Q: The target is an HTH lysR-type domain-containing protein from Lactococcus.

Target sequence: MFALLETFIAVFETKSFTRAASQCFISQPTATVRIKKLEEELKVQLFSRGQHQEVIPTESAHLLYPKALKTLNDWNELQFSFKKSDA

Starting minibinder sequence: SLLARYQSKKAIYDAIASVLDQQWNRVDRKSKKSKSKKKKKKYKKEMKAITAKISKVISQETGLDKQFLALLLQQLQNNQ

Backbone model:
Amino acid sequence: MFALLETFIAVFETKSFTRAASQCFISQPTATVRIKKLEEELKVQLFSRGQHQEVIPTESAHLLYPKALKTLNDWNELQFSFKKSDA
Amino acid sequence: SLLARYQSKKAIYDAIASVLDQQWNRVDRKSKKSKSKKKKKKYKKEMKAITAKISKVISQETGLDKQFLALLLQQLQNNQ
């Protein structure tokens, strides 16, 4: 789930599956599969292809982006709280 | 702990995905070097099979994430 959101953010910001994959240290097909899985889970399309094969974020992707950033930040803070409590 | 068990299982799935990525990349390089139409078709079929394995691992990892979140939310609600 959170790896899916990290990959989504990278594709959204770079407009490129190849560059997003590089930033996430994964292969391009893994990045593509992660985005498809996220689209299945949310039941929306997040990216389309333009006239020159450009990656175009959909309206749903624009709505998701700020929420994805917040979700990952809150997730990281929550994990930090549990690690501190375990100590 | 709940977090430690989650992280251990997630690391296993990440390792499997990394191996599959390396296999996909290796076959992709062979496909691009080949001048034979028959061999290129064989390599493309192989890459498709590896991508299907990647998809399965990602689905399993997503299921693990959902299970962990459900247990974590239950724990936090019980602390309320």
């Amino acid at each position: 789930m959170f790896a899916l959101l990290e990959t989504f953010i990278a594709v959204f910001e770079t407009k490129s599956f190849t560059r997003a994959a590089s930033q996430c240290f994964i292969s391009q097909p893994t990045a593509t599969v992660r985005i498809k899985k996220l689209e299945e889970e949310l039941k929306v399309q997040l990216f389309s292809r333009g006239q020159h094969q450009e990656v175009i974020p959909t309206e749903s992707a624009h709505l998701l982006y700020p929420k994805a950033l917040k979700t990952l930040n809150d997730w990281n803070e929550l994990q930090f709280s549990f690690k501190k409590s375990d100590a | 702990s709940l977090l430690a068990r989650y992280q251990s299982k997630k690391a296993i799935y990440d390792a499997i995905a990394s191996v599959l990525d390396q296999q996909w990349n290796r076959v992709d390089r062979k496909s691009k070097k080949s001048k034979s139409k028959k061999k290129k078709k064989k390599y493309k079929k192989e890459m498709k099979a590896i991508t299907a394995k990647i998809s399965k691992v990602i689905s399993q990892e997503t299921g693990l994430d959902k299970q962990f979140l459900a247990l974590l939310l239950q724990q936090l609600q019980n602390n309320q």

A: All structures and binding outcomes here come from computation, not from experiment.

Q: Does the binder mutation D21→S make the association with the target less stable?

A: Yes, the predicted association becomes far less stable. D21, in the binder's first helix, rests against target S27 and hydrogen-bonds to S27, its backbone and target T30. With serine, the binder has no reliable placement. Serine may be too short, and lack the charge, to hold this polar patch. The starting sequence remains the working design.

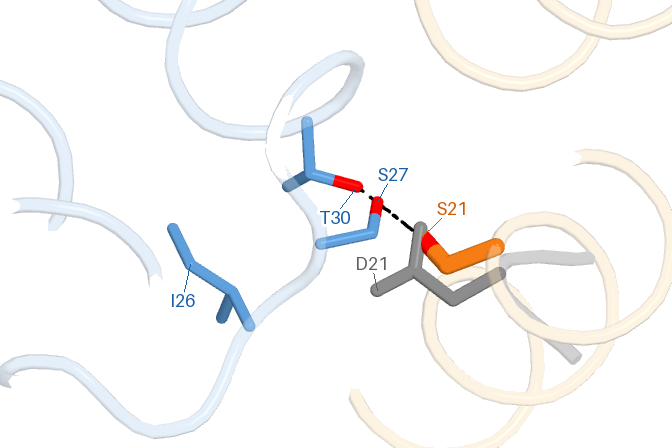
D21→S beside target I26, S27 and T30, with the old side chain in gray, the new one in orange and target residues in blue. Dashes in these pictures mark polar contacts in a single prediction; a bond that most other predictions lack is treated as absent in the text.

Q: Rate D21→E: helps, hurts, or neutral?

A: It hurts predicted binding badly and is dropped. Glutamate keeps the negative charge but adds a methylene, and no convincing bound arrangement emerges. Charge alone seems insufficient at target S27 and T30, so the reach of the side chain probably matters too.

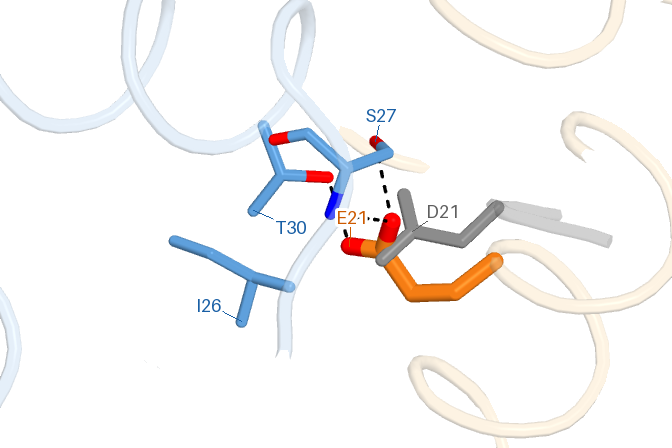
D21→E beside target I26, S27 and T30.

Q: Evaluate D21→N + I54→L + K66→H + F68→E against the working design.

A: It probably underperforms by a wide margin and is discarded. Besides neutralizing D21, it alters the binder's second helix where I54 meets target T30, K66 forms a salt bridge with target E41, and F68 lies against target W75. The new pose is too uncertain to read, and no single mutation can take the blame.

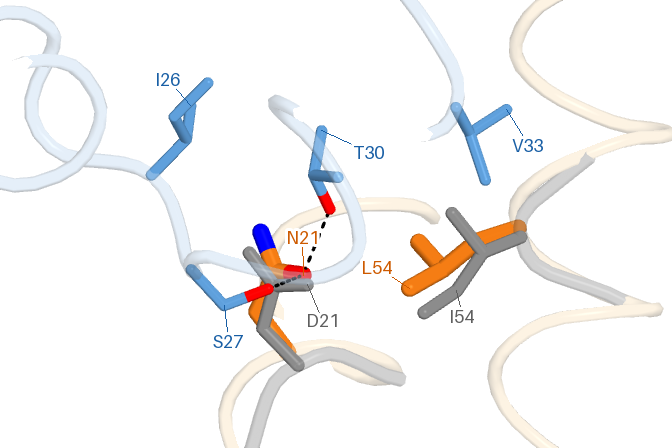
D21→N + I54→L with target I26, S27, T30 and V33.

Q: Is the L3→S + I58→L + L72→M + L76→F variant a stronger binder?

A: No, it is predicted to be far weaker, so the working design stands. Binder L3 only grazes the target, but I58 sits against target V33, R34 and K37, L72 against L78 and F82, and L76 against F82. Those three stay hydrophobic, yet the variant finds no dependable pose. Side-chain shape may matter, though this step cannot show where.

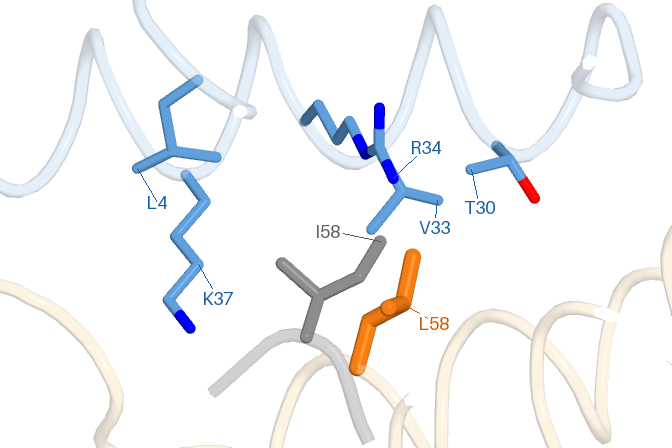
I58→L with target L4, T30, V33, R34 and K37.

Q: Is the R29→K variant a stronger or weaker binder than the working design?

A: Neither, it is predicted to be about on par, and it is not kept. Binder position 29 stays positive and has no lasting target contact either way. Elsewhere, binder L3 takes over from L76 against target F82, and binder S55 meets target V33.

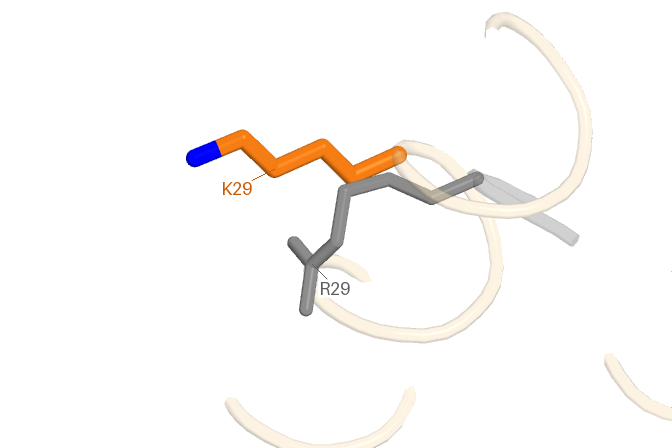
R29→K, with no target residue near enough to draw.

Q: Does Q75→N make the association less stable?

A: No, computed stability is about the same. Binder Q75 only brushes target F82, so little seems lost when the shorter asparagine makes no regular contact. Binder Y6 gains packing with target W75, while binder L76 loses it with F82. Q75 stays.

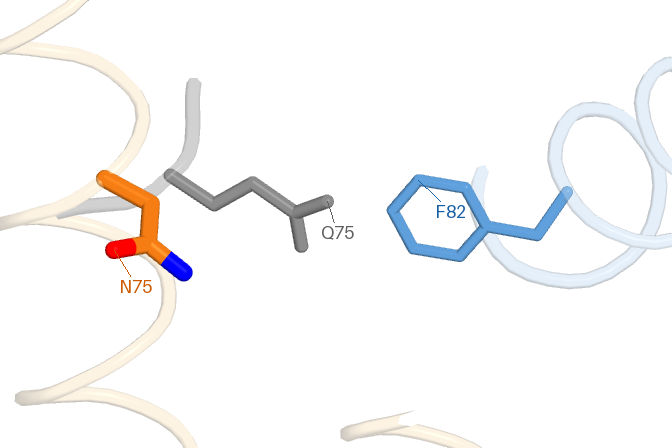
Q75→N beside target F82.

Q: Does L69→R help, hurt, or make no difference?

A: It hurts in the prediction and is rejected. L69, on the binder's second helix, nestles against the aromatic rings of target F2 and W75, whereas arginine merely skims target M1. Binder D65 and K66 also stop packing against M1, and I58 against target K37. A charged side chain probably suits this hydrophobic patch poorly.

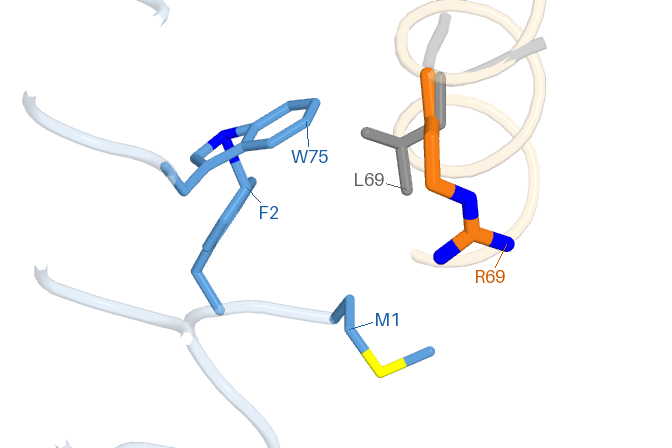
L69→R with target M1, F2 and W75.

Q: How does S59→D compare with the working design?

A: It probably outperforms it. S59, in the binder's second helix, hardly reaches target K37, but aspartate forms a salt bridge with that lysine, and binder S55 gains a hydrogen bond to it. The charge pairing plausibly outweighs the packing lost by binder T62 at K37 and by D65 at target M1. S59→D joins the working design.

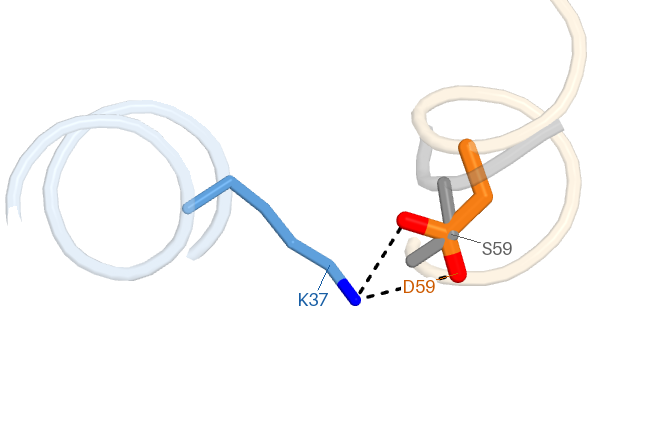
S59→D beside target K37.

Q: Is the D65→V variant a stronger binder?

A: No, it is modelled as weaker, so D65 stays. The aspartate hydrogen-bonds to the backbone of target M1. Valine leans on target F2 instead, and binder L3 shifts from target K83 to Q79. The added hydrophobic contact apparently does not repay the lost polar one.

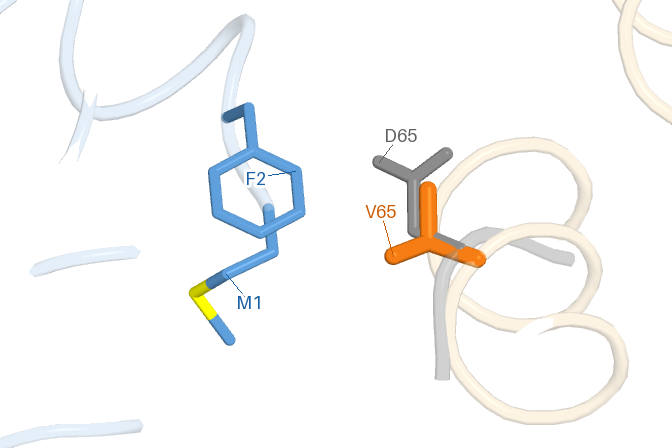
D65→V beside target M1 and F2.

Q: Does E61→Q give a stronger or weaker binder than the working design?

A: Stronger, by prediction, and it is carried forward. E61, in the binder's second helix, has no persistent target contact, and glutamine only just reaches target R34. Removing a negative charge near an arginine is not an obvious gain, and the contacts do not explain the result.

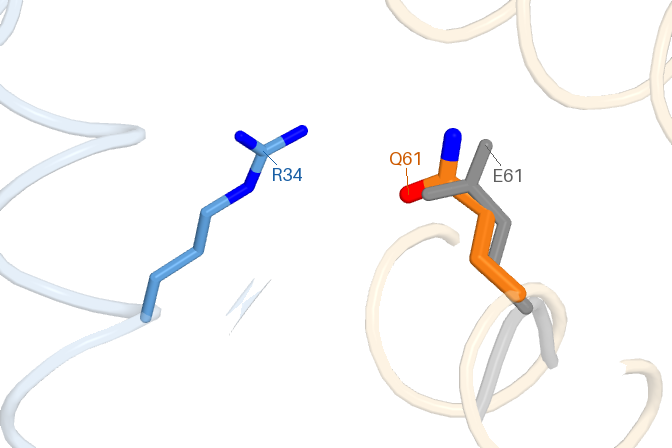
E61→Q beside target R34.

Q: Does L3→M + T62→V make the association less stable?

A: No, the modelled association becomes more stable, and both mutations are kept. Binder position 3 trades contact with target K83 for Q79 and F82. At 62, threonine's packing and backbone hydrogen bond with target M1 give way to valine lying against target L4. Binder Q7 gains a hydrogen bond to target Q79 and L69 meets target F2, while K66 and L76 lose their packing with target M1 and F82, respectively. A better hydrophobic fit is plausible, but neither mutation is tested alone.

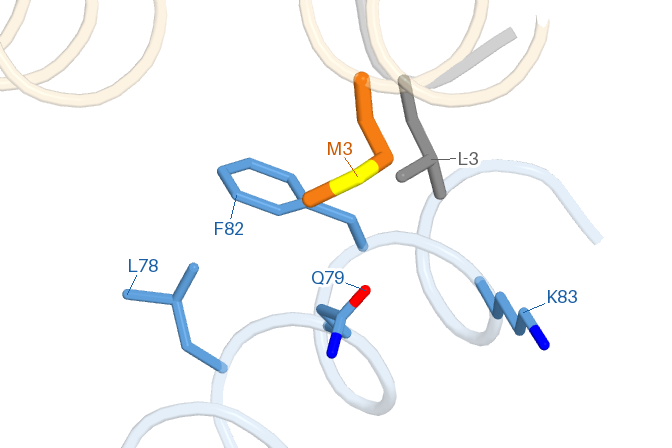
L3→M with target L78, Q79, F82 and K83.

Q: Rate D21→H + S55→D + V62→R + F68→L: helps, hurts, or neutral?

A: It hurts severely in the prediction and is dropped. These mutations replace the binder's hydrogen-bond partners for target S27, T30 and K37, along with the side chains that cover target L4 and W75. The variant cannot be placed with confidence. Losing D21 could be enough, judging by earlier steps, but the effects cannot be separated.

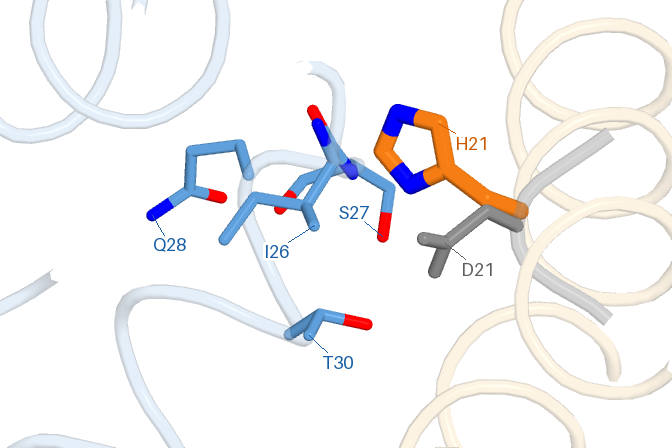
D21→H, laid onto the earlier design's pose, with target I26, S27, Q28 and T30.

Q: Evaluate how I58→M affects the working design.

A: It probably underperforms, so I58 stays. Methionine keeps the contacts with target V33, R34 and K37 and also reaches L4. However, hydrogen bonds vanish between binder Q7 and target Q79, and between binder D65 and the backbone of target F2. The longer side chain may nudge the binder out of its preferred seat.

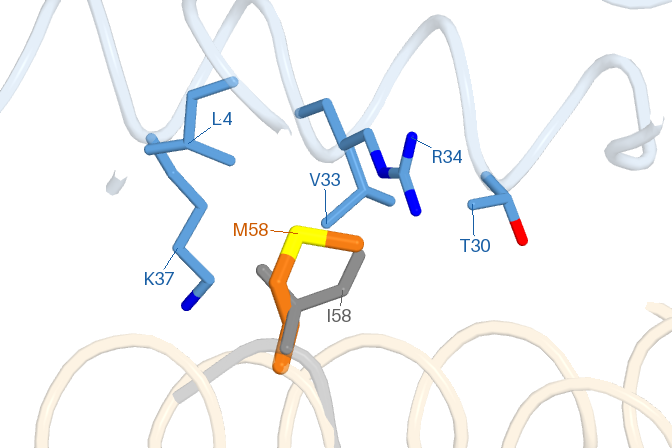
I58→M with target L4, T30, V33, R34 and K37.

Q: Is the K35→S + S55→A variant a stronger binder?

A: No, it is expected to bind about as well, and it is not adopted. Binder position 35 lies in a loop and makes no sustained target contact. Alanine at 55 gives up the hydrogen bond to target K37 and lightly touches V33, while binder V62 gains packing with target M1 and K37. That hydrogen bond seems either dispensable or compensated.

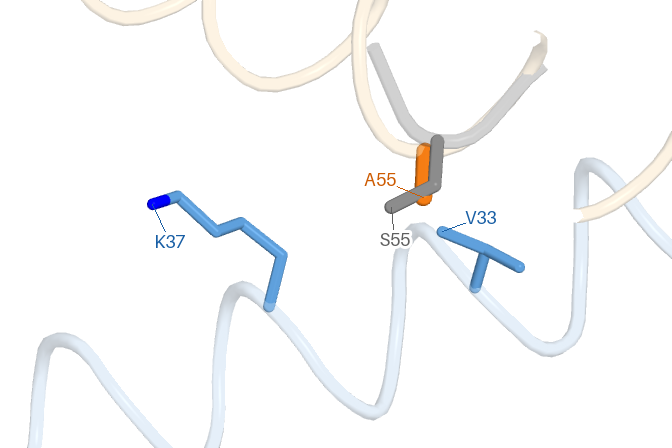
S55→A beside target V33 and K37.

Q: Is Q7→R + I16→Q + A17→G + K38→G stronger or weaker than the working design?

A: Stronger, as computed, and all four mutations are carried forward. In the binder's first helix, Q7's hydrogen bond to target Q79 is replaced by a salt bridge from R7 to target D86. The other three positions have no consistent target contact before or after. Binder V62 picks up target M1, while D21 loses its bond to the backbone of target S27. The salt bridge is a tempting explanation, but this step does not isolate it.

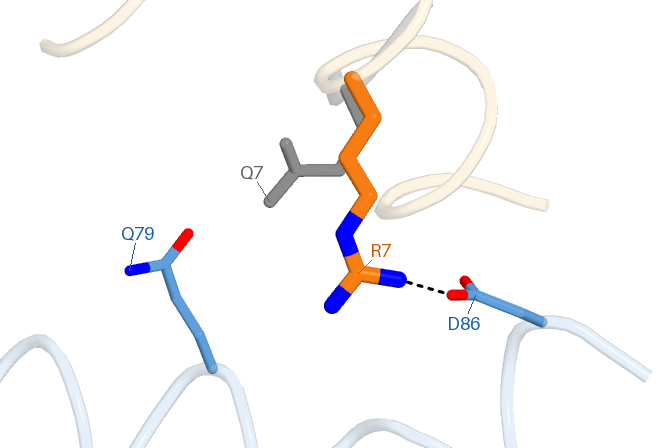
Q7→R beside target Q79 and D86.

Q: Does Y6→W + D21→E make the association less stable?

A: Yes, far less stable by prediction, and neither is kept. Tryptophan retains tyrosine's contact with target W75 and adds Q79. Glutamate still hydrogen-bonds to target S27 and T30, adding a bond to the S27 backbone and packing with T30, and binder W24 now meets S27 too. These contacts do not account for the loss, though it agrees with the result for D21→E alone.

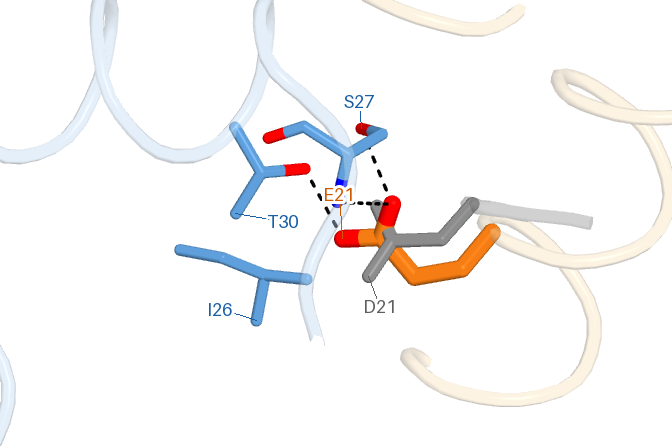
D21→E with target I26, S27 and T30.

Q: Is V62→H helpful, harmful, or neutral?

A: It is predicted to be very harmful, so V62 stays. Valine lies against target M1 and L4. Histidine leaves L4, contacts target M1, K37 and E41, and hydrogen-bonds to E41 and the M1 backbone. Meanwhile, binder S55 and I58 lose their hold on K37, and D65 loses its bond to the backbone of target F2. The bulkier, polar ring seems to make its contacts at its neighbors' expense.

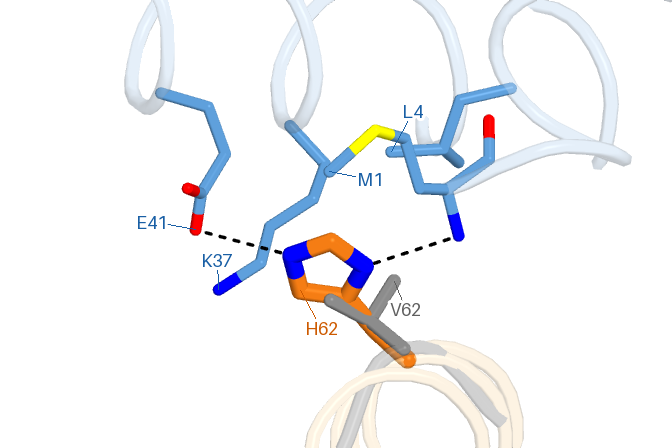
V62→H with target M1, L4, K37 and E41.

Q: How does D59→P fare against the working design?

A: It probably underperforms and is set aside. Aspartate's packing and salt bridge with target K37 dwindle to a glancing touch. Binder S55 loses its hydrogen bond to K37, and D65 its bond to the target F2 backbone, although binder D21, W24 and N25 gain contacts with target S27. The lost charge is a likely cause, and proline may also strain the helix.

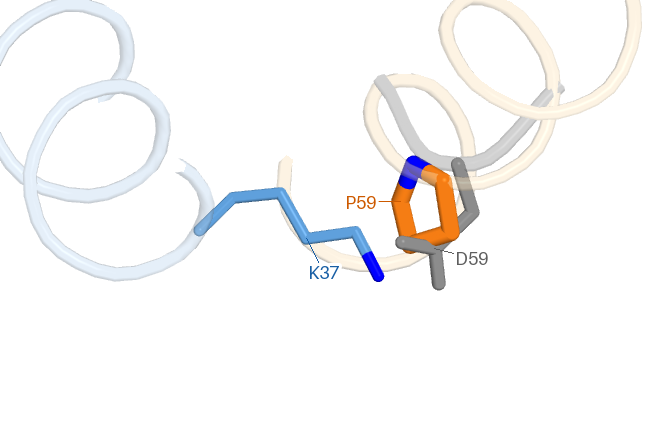
D59→P beside target K37.

Q: Is the D21→Y variant a stronger binder?

A: No, its predicted binding is far weaker, and D21 stays. Aspartate fits against target I26 and S27 and hydrogen-bonds to S27 and T30, while tyrosine yields no trustworthy pose. A large neutral ring presumably cannot stand in for a compact carboxylate.

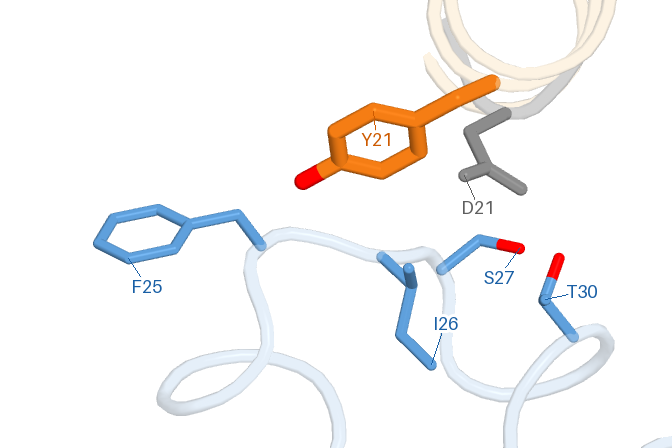
D21→Y with target F25, I26, S27 and T30.

Q: Which design comes out best overall?

A: The working design carrying L3→M + Q7→R + I16→Q + A17→G + K38→G + S59→D + E61→Q + T62→V. It is predicted to bind far better than the start, and its interface is modelled with confidence.

Final sequence: SLMARYRSKKAIYDAQGSVLDQQWNRVDRKSKKSKSKGKKKKYKKEMKAITAKISKVIDQQVGLDKQFLALLLQQLQNNQ

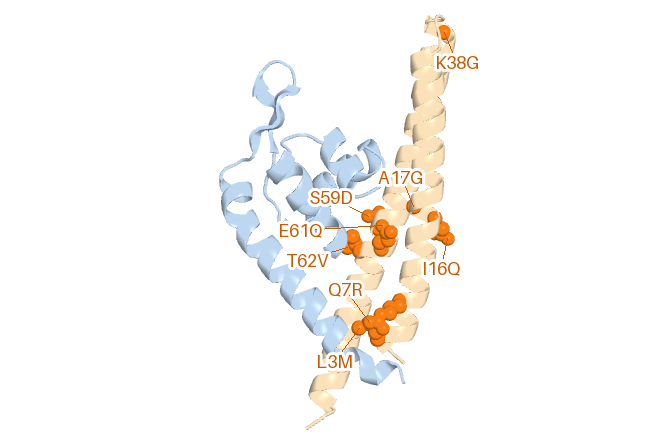
The whole final complex, with the target in pale blue, the binder in pale orange and side chains that differ from the start as orange spheres.

Q: What does this target want from a binder?

A: The predictions most clearly favor aspartate at binder position 21, facing target S27 and T30. Serine, glutamate and tyrosine each fare far worse alone, as do the combinations containing asparagine or histidine. They also favor aspartate at 59, paired with target K37, and at 65, bonded to the backbone of target M1 and F2. Binder K66 and R7 form salt bridges with target E41 and D86, though neither is tested alone. Glutamine is preferred to glutamate at 61, for no evident reason.

Around those polar anchors, the predictions favor well-fitted hydrophobic side chains: isoleucine at 58 against target V33, R34 and K37, a compact valine at 62 against target M1 and L4, and leucine at 69 against target F2 and W75. Binder Y6 and F68 also cover target W75, M3 and L72 meet target F82, and W24, T51 and I54 line target P29 and T30, although their individual worth is unresolved.

The predictions argue against replacing D21, and against methionine at 58, proline at 59, histidine at 62, valine at 65 or arginine at 69. A larger side chain can gain contacts and still weaken predicted binding, so judge it also by what its neighbors lose.